The starting design is a 66-residue helical minibinder directed at a DUF1697 domain-containing protein from Streptococcus. All structures and binding effects here are computed rather than measured, and may be mistaken.

Target sequence: MKRCTFLFRGINVGGHNRVVMEKFCHDLEKLGFKNVSSFINSGIFFFDSLMKEELLLAIEEFLNKSYAFINVFSLFTLEEYQNECKYLPKWWENDLYRKDVLFYTVQLDKDELKRVINSFDLADETLHFRELGVYWGKHDKTSYNQTVYHKNLLKSSFYSYITIRNARTFFKHWSLFEKIRN

Starting design: GDEEKLKKELEKELKKMAKEDGYWEEDIDQDVEMVVSLAKQLGVPPTVESILKNDYLFEAVKHLNS

The predicted pose of the binder on its target:
Amino acid sequence: MKRCTFLFRGINVGGHNRVVMEKFCHDLEKLGFKNVSSFINSGIFFFDSLMKEELLLAIEEFLNKSYAFINVFSLFTLEEYQNECKYLPKWWENDLYRKDVLFYTVQLDKDELKRVINSFDLADETLHFRELGVYWGKHDKTSYNQTVYHKNLLKSSFYSYITIRNARTFFKHWSLFEKIRN
Amino acid sequence: GDEEKLKKELEKELKKMAKEDGYWEEDIDQDVEMVVSLAKQLGVPPTVESILKNDYLFEAVKHLNS
Repeated sequence: MKRCTFLFRGINVGGHNRVVMEKFCHDLEKLGFKNVSSFINSGIFFFDSLMKEELLLAIEEFLNKSYAFINVFSLFTLEEYQNECKYLPKWWENDLYRKDVLFYTVQLDKDELKRVINSFDLADETLHFRELGVYWGKHDKTSYNQTVYHKNLLKSSFYSYITIRNARTFFKHWSLFEKIRN
Repeated sequence: GDEEKLKKELEKELKKMAKEDGYWEEDIDQDVEMVVSLAKQLGVPPTVESILKNDYLFEAVKHLNS
């Protein structure tokens, strides 16, 4: 059985795209997933699956049938997440003013994202590409709202194909993901 | 000015969301700064109502508080 995490965005917005976390967990259980749980109201779930190659298709079919407004999502195994965390940059654990992870989704063109981000002229911001996402950091609050990250993010072609979580959520997500395996 | 008033009102609303939805109160200052900047970039009127009614910004507000 393979432990997975499933992330999406754009739910419960302005009375649209309503997702009740308990009901969504129940719907995942109906697919045959085990040990299903959620973390916060932002669309983060955990489950165990016996599915292998068919997992992605099953998730896509489920969403298309029951939650068609969810068409962009991240789906990671515990092993992928463990490998991701093994090679994170040292500054990710430092006390910076702000840190975010931009998780890739299944639907993302990663090469296009890398091309666009590499064109950013980062002054005192830092970026680090990994297998599951891009890790962004701002050392101090000087000109925080003037960063190339803020200026370019919403206009980027890839923005709709990533899920952004701050570092506080990232570390809690990791703690819960590993813990539930027991 | 008007921007500082907006930030204070947004802070108040984000604190309510953090209490109700389990978001991080520790990140609210940063989230307010980012949201105001994004609203300007997108040409959204500088009011709490307009920001939270804008689906794109409202989703961003919720995301940043995640």

The binder meets the target mainly through helices 2 and 4. On helix 2, D27 and D31 form salt bridges with target R168 and R98, respectively, while Q30 and M34 lie against target Y144. On helix 4, E59 pairs with target R9, and H63 rests on the target strand around I164. Binder W24, in the loop before helix 2, covers target R168 and T169.

## Variant 1: M34V

M34V, in helix 2, outperforms the starting design in silico and becomes the running best. Both side chains contact target Y144 and H150, so the compact valine may simply fit there more easily. Elsewhere, binder D21 and Y23 gain hydrogen bonds to the target backbone, while binder K62 loses its own.

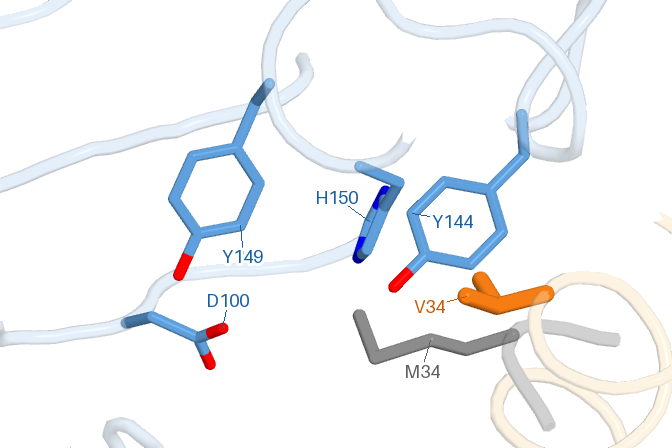
M34V near target Y144 and H150, with the old side chain gray, the new one orange and target residues blue. Dashes in these pictures mark polar contacts in a single prediction; only those that persist from model to model count as bonds in the text.

## Variant 2: F58Y

F58Y, in helix 4, ranks about level with the running best and is not kept. The ring stays against target V13 but leaves H16, and the added hydroxyl finds no steady partner.

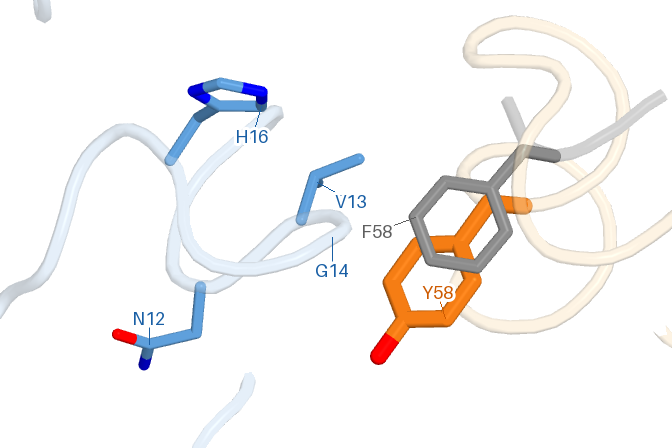
F58Y beside target V13, G14 and H16.

## Variant 3: E59Q

With E59Q the ranking is essentially unchanged, and the running best stands. The salt bridge to target R9 becomes a hydrogen bond, and contact with target Y159 is lost. A neutral polar partner for the arginine appears to suffice.

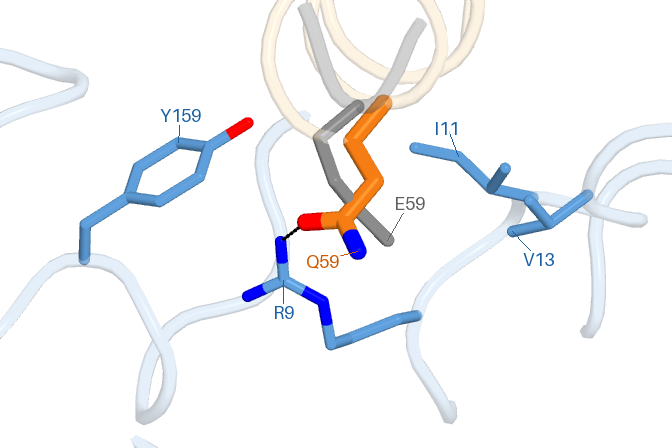
E59Q with target R9, V13 and Y159.

## Variant 4: Y23T/D31Q

Y23T/D31Q ranks far lower than the running best. Previously, the binder's loop residue Y23 lies across target V13, I40, N41 and S42, and binder D31 pairs with target R98. The variant cannot be placed reliably on the target, so its contacts are unknown. Losing the ring, the charge or both could be responsible.

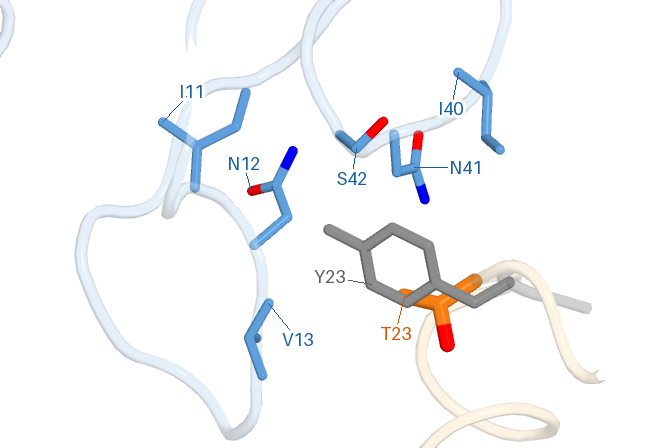
Y23T laid onto the earlier design's pose, near target I40, N41 and S42.

## Variant 5: L64K/S66Q

L64K/S66Q, at the binder's C-terminal end, underperforms in silico. The lysine keeps leucine's backbone hydrogen bond to target R98 and adds a salt bridge with target D100, but brings positive charge close to that arginine. The glutamine reaches target S42, and the binder shifts. Repulsion may outweigh the new contacts, though neither mutation is tested alone.

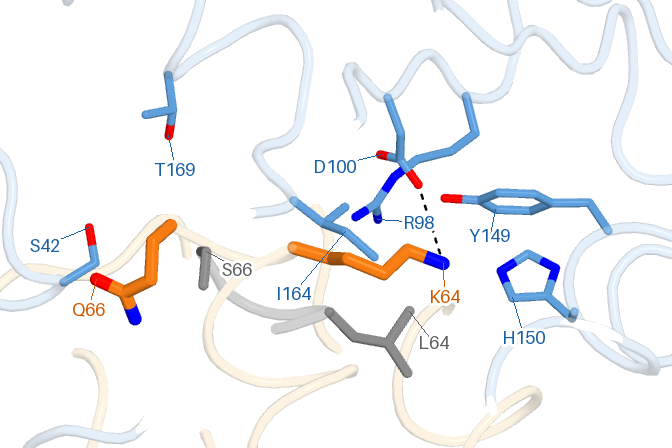
L64K/S66Q among target S42, R98, D100 and T169.

## Variant 6: D55K/H63Q

D55K/H63Q, in helix 4, ranks far higher, and both mutations join M34V in the running best. Binder H63 had been resting against target L153, Y159 and I164. The flexible glutamine instead hydrogen-bonds to target R9 and the backbone of I164. Position 55 has no lasting target contact before or after, which makes Q63 the likelier contributor, although the effects are not separated.

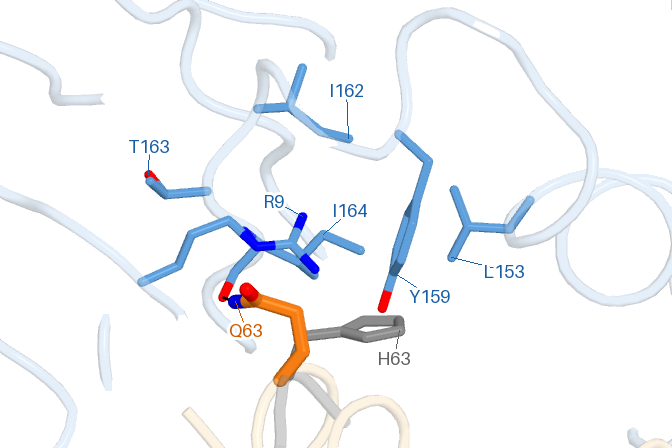
H63Q with target R9, Y159 and I164.

## Variant 7: E59V

E59V underperforms the new running best by a wide margin in silico. Valine preserves contact with target V13 but cannot form the salt bridge to R9. Since glutamine is tolerated in variant 3, the cost probably comes from losing the polar link altogether.

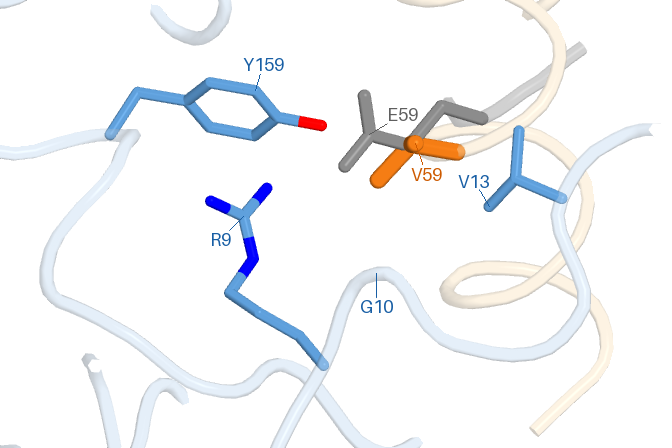
E59V near target R9 and V13.

## Variant 8: Y23R/Q41R

Y23R/Q41R ranks about the same as the running best and is not adopted. Binder R23 stays against target I40 and hydrogen-bonds to the target backbone at N41 instead of S42, perhaps replacing much of what tyrosine supplies. In helix 2, R41 leans on target K151, which the glutamine only grazes.

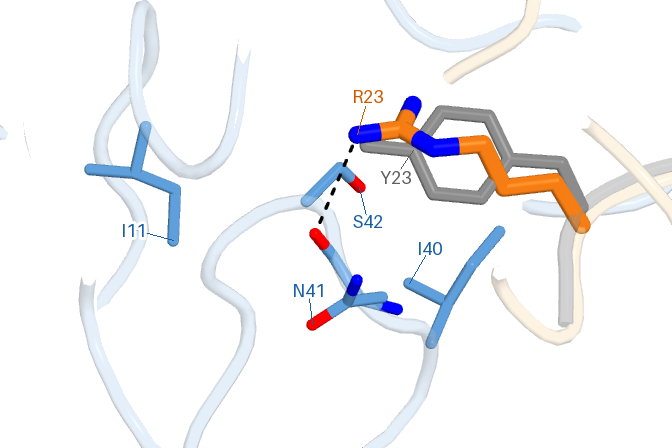
Y23R beside target I40, N41 and S42.

## Variant 9: W24D/V44L

The loop mutations W24D/V44L rank far lower. Tryptophan spreads over target F39, R168 and T169 and hydrogen-bonds to T169, whereas aspartate offers only a salt bridge to R168. Binder position 44 makes no consistent target contact in either form, so loss of the broad indole ring is the more plausible cause.

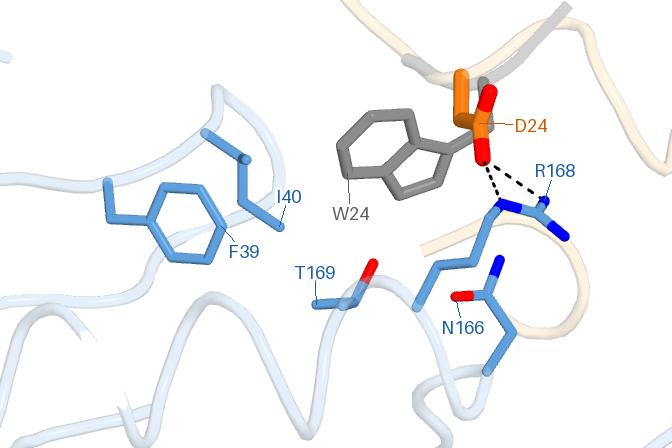
W24D with target F39, R168 and T169.

## Variant 10: E33K

E33K, in helix 2, strongly underperforms in silico. Glutamate only skims target Y144 and N145, and lysine only N145, so direct contacts explain little. The charge reversal may be unfavorable near this arginine- and lysine-rich site. Binder Y23 also loses contact with target N41 and S42.

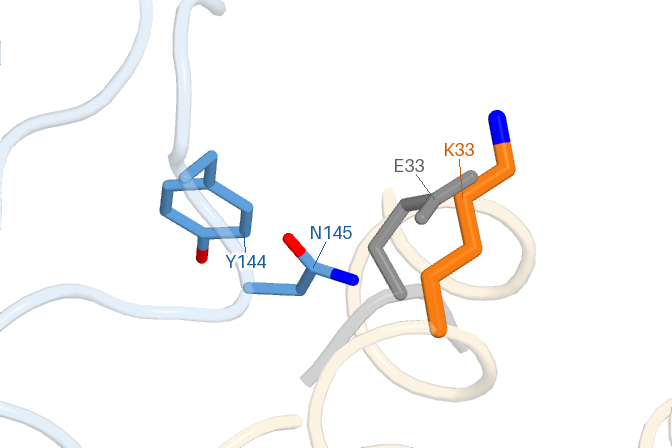
E33K near target Y144 and N145.

## Variant 11: L64H

L64H, at the end of helix 4, ranks lower than the running best. The backbone hydrogen bond to target R98 persists and histidine adds contact with target I164, so the contacts do not account for the decline. Together with variant 5, this may indicate a preference for a nonpolar side chain.

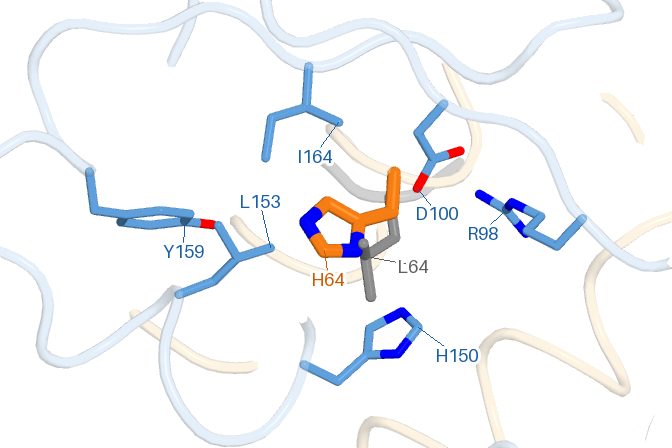
L64H among target R98, H150 and I164.

## Variant 12: Q63A/L64I

Q63A/L64I falls far lower in the ranking. Alanine cannot make glutamine's hydrogen bonds to target R9 and I164 and hardly reaches either, while isoleucine retains the backbone bond to target R98. This is consistent with a major role for binder Q63, although the β-branched isoleucine may also cost something.

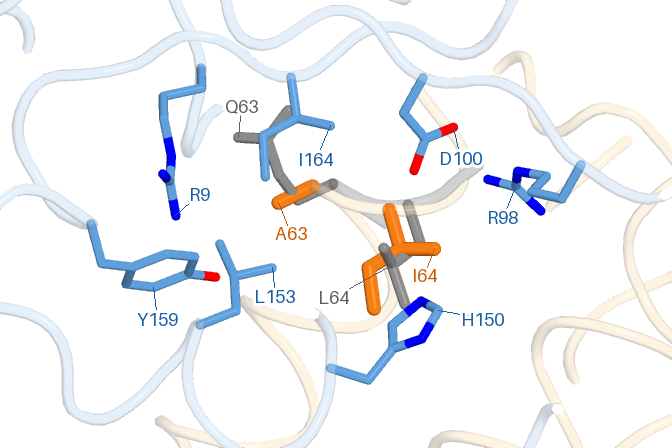
Q63A/L64I with target R9, R98 and I164.

## Variant 13: W24D/E26D

W24D/E26D underperforms heavily in silico. Both aspartates form salt bridges with target R168, which E26 on helix 2 had simply rested against, but the tryptophan's contacts with target F39 and T169 disappear. As in variant 9, extra charge pairing seems a poor substitute for the ring.

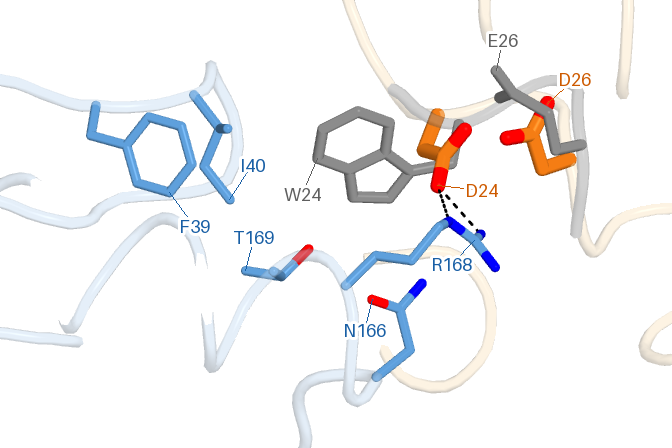
W24D/E26D near target F39, R168 and T169.

## Variant 14: D21Q/D27W

D21Q/D27W, in helices 1 and 2, ranks far lower. Binder position 21 loses its backbone hydrogen bond to target N41. Binder W27 lies against target R168 but gives up the aspartate's salt bridge to it and hydrogen bond to target N166. A small acid probably suits this polar patch better, though either mutation could contribute.

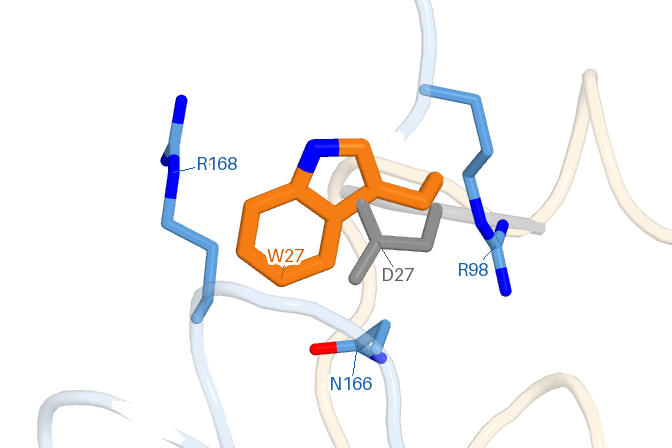
D27W with target R98, N166 and R168.

## Variant 15: E26Y/Q41H

E26Y/Q41H, both in helix 2, ranks far below the running best. Beforehand, the glutamate sits against target R168 and the glutamine brushes target K151 and K155. The modelled placement of the variant is too uncertain to show what replaces these contacts or which mutation matters.

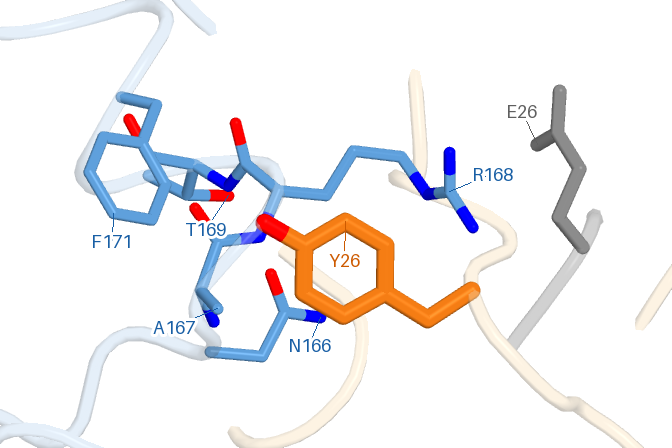
E26Y laid onto the earlier design's pose, near target R168 and F171.

## Variant 16: E59W/S66G

E59W/S66G underperforms in silico. Tryptophan trades the salt bridge with target R9 for broader contact over R9, G10, V13 and Y159. The terminal glycine loses serine's links to target R165 and N166. The ring's larger surface may partly compensate, which would fit a milder decline than with E59V, but the mutations are not separated.

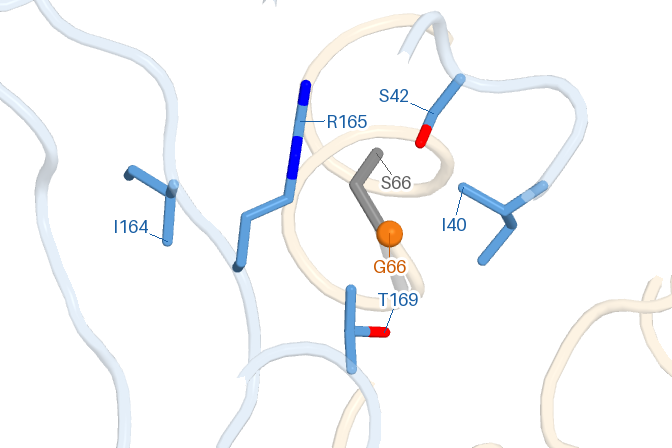
S66G beside target I164, R165 and T169.

## Variant 17: V34M

V34M, which restores the starting residue, ranks far lower. Valine contacts target Y144 and H150, whereas methionine now keeps only H150, and binder D21 and Y23 lose hydrogen bonds to target N41 and S42. In agreement with variant 1, the shorter side chain appears to seat helix 2 better.

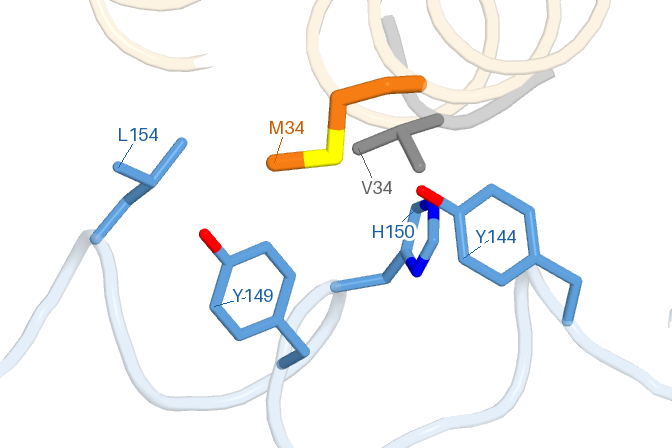
V34M with target Y144, H150 and L154.

## The final design and the target's preferences

The overall best is variant 6, which carries M34V/D55K/H63Q. It ranks far higher than the starting design, and its interface is predicted with confidence.

Final design: GDEEKLKKELEKELKKMAKEDGYWEEDIDQDVEVVVSLAKQLGVPPTVESILKNKYLFEAVKQLNS

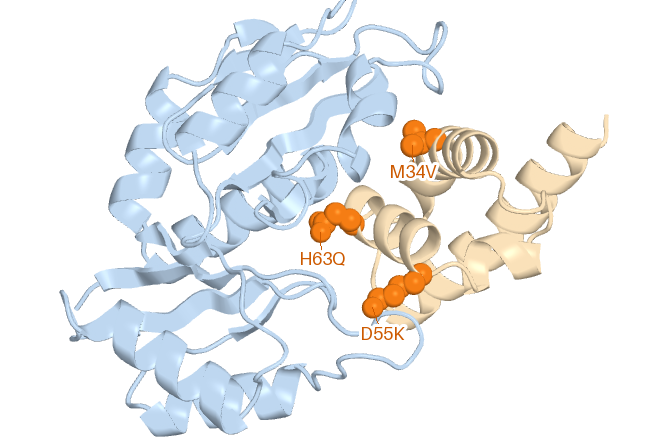
The final complex, with the target pale blue, the binder pale orange and the M34V/D55K/H63Q side chains as orange spheres.

The predictions favor a compact valine at binder position 34, against target Y144 and H150, and polar partners for target R9: glutamate or glutamine at 59, and glutamine at 63, which also reaches the backbone of target I164. They also favor tryptophan at 24, over target F39, R168 and T169, and aspartates at 27 and 31, facing target R168 and R98. Support for positions 24, 27, 31 and 63 comes only from paired mutations. Binder Q30 hydrogen-bonds to target Y97 and R98 but is never varied.

There is some latitude for tyrosine at binder position 58, and for arginines at 23 and 41 together. The predictions disfavor methionine at 34, lysine at 33, a nonpolar residue at 59 and, probably, a polar one at 64. They also argue against trading the tryptophan at 24 for an acid, even when a new salt bridge results.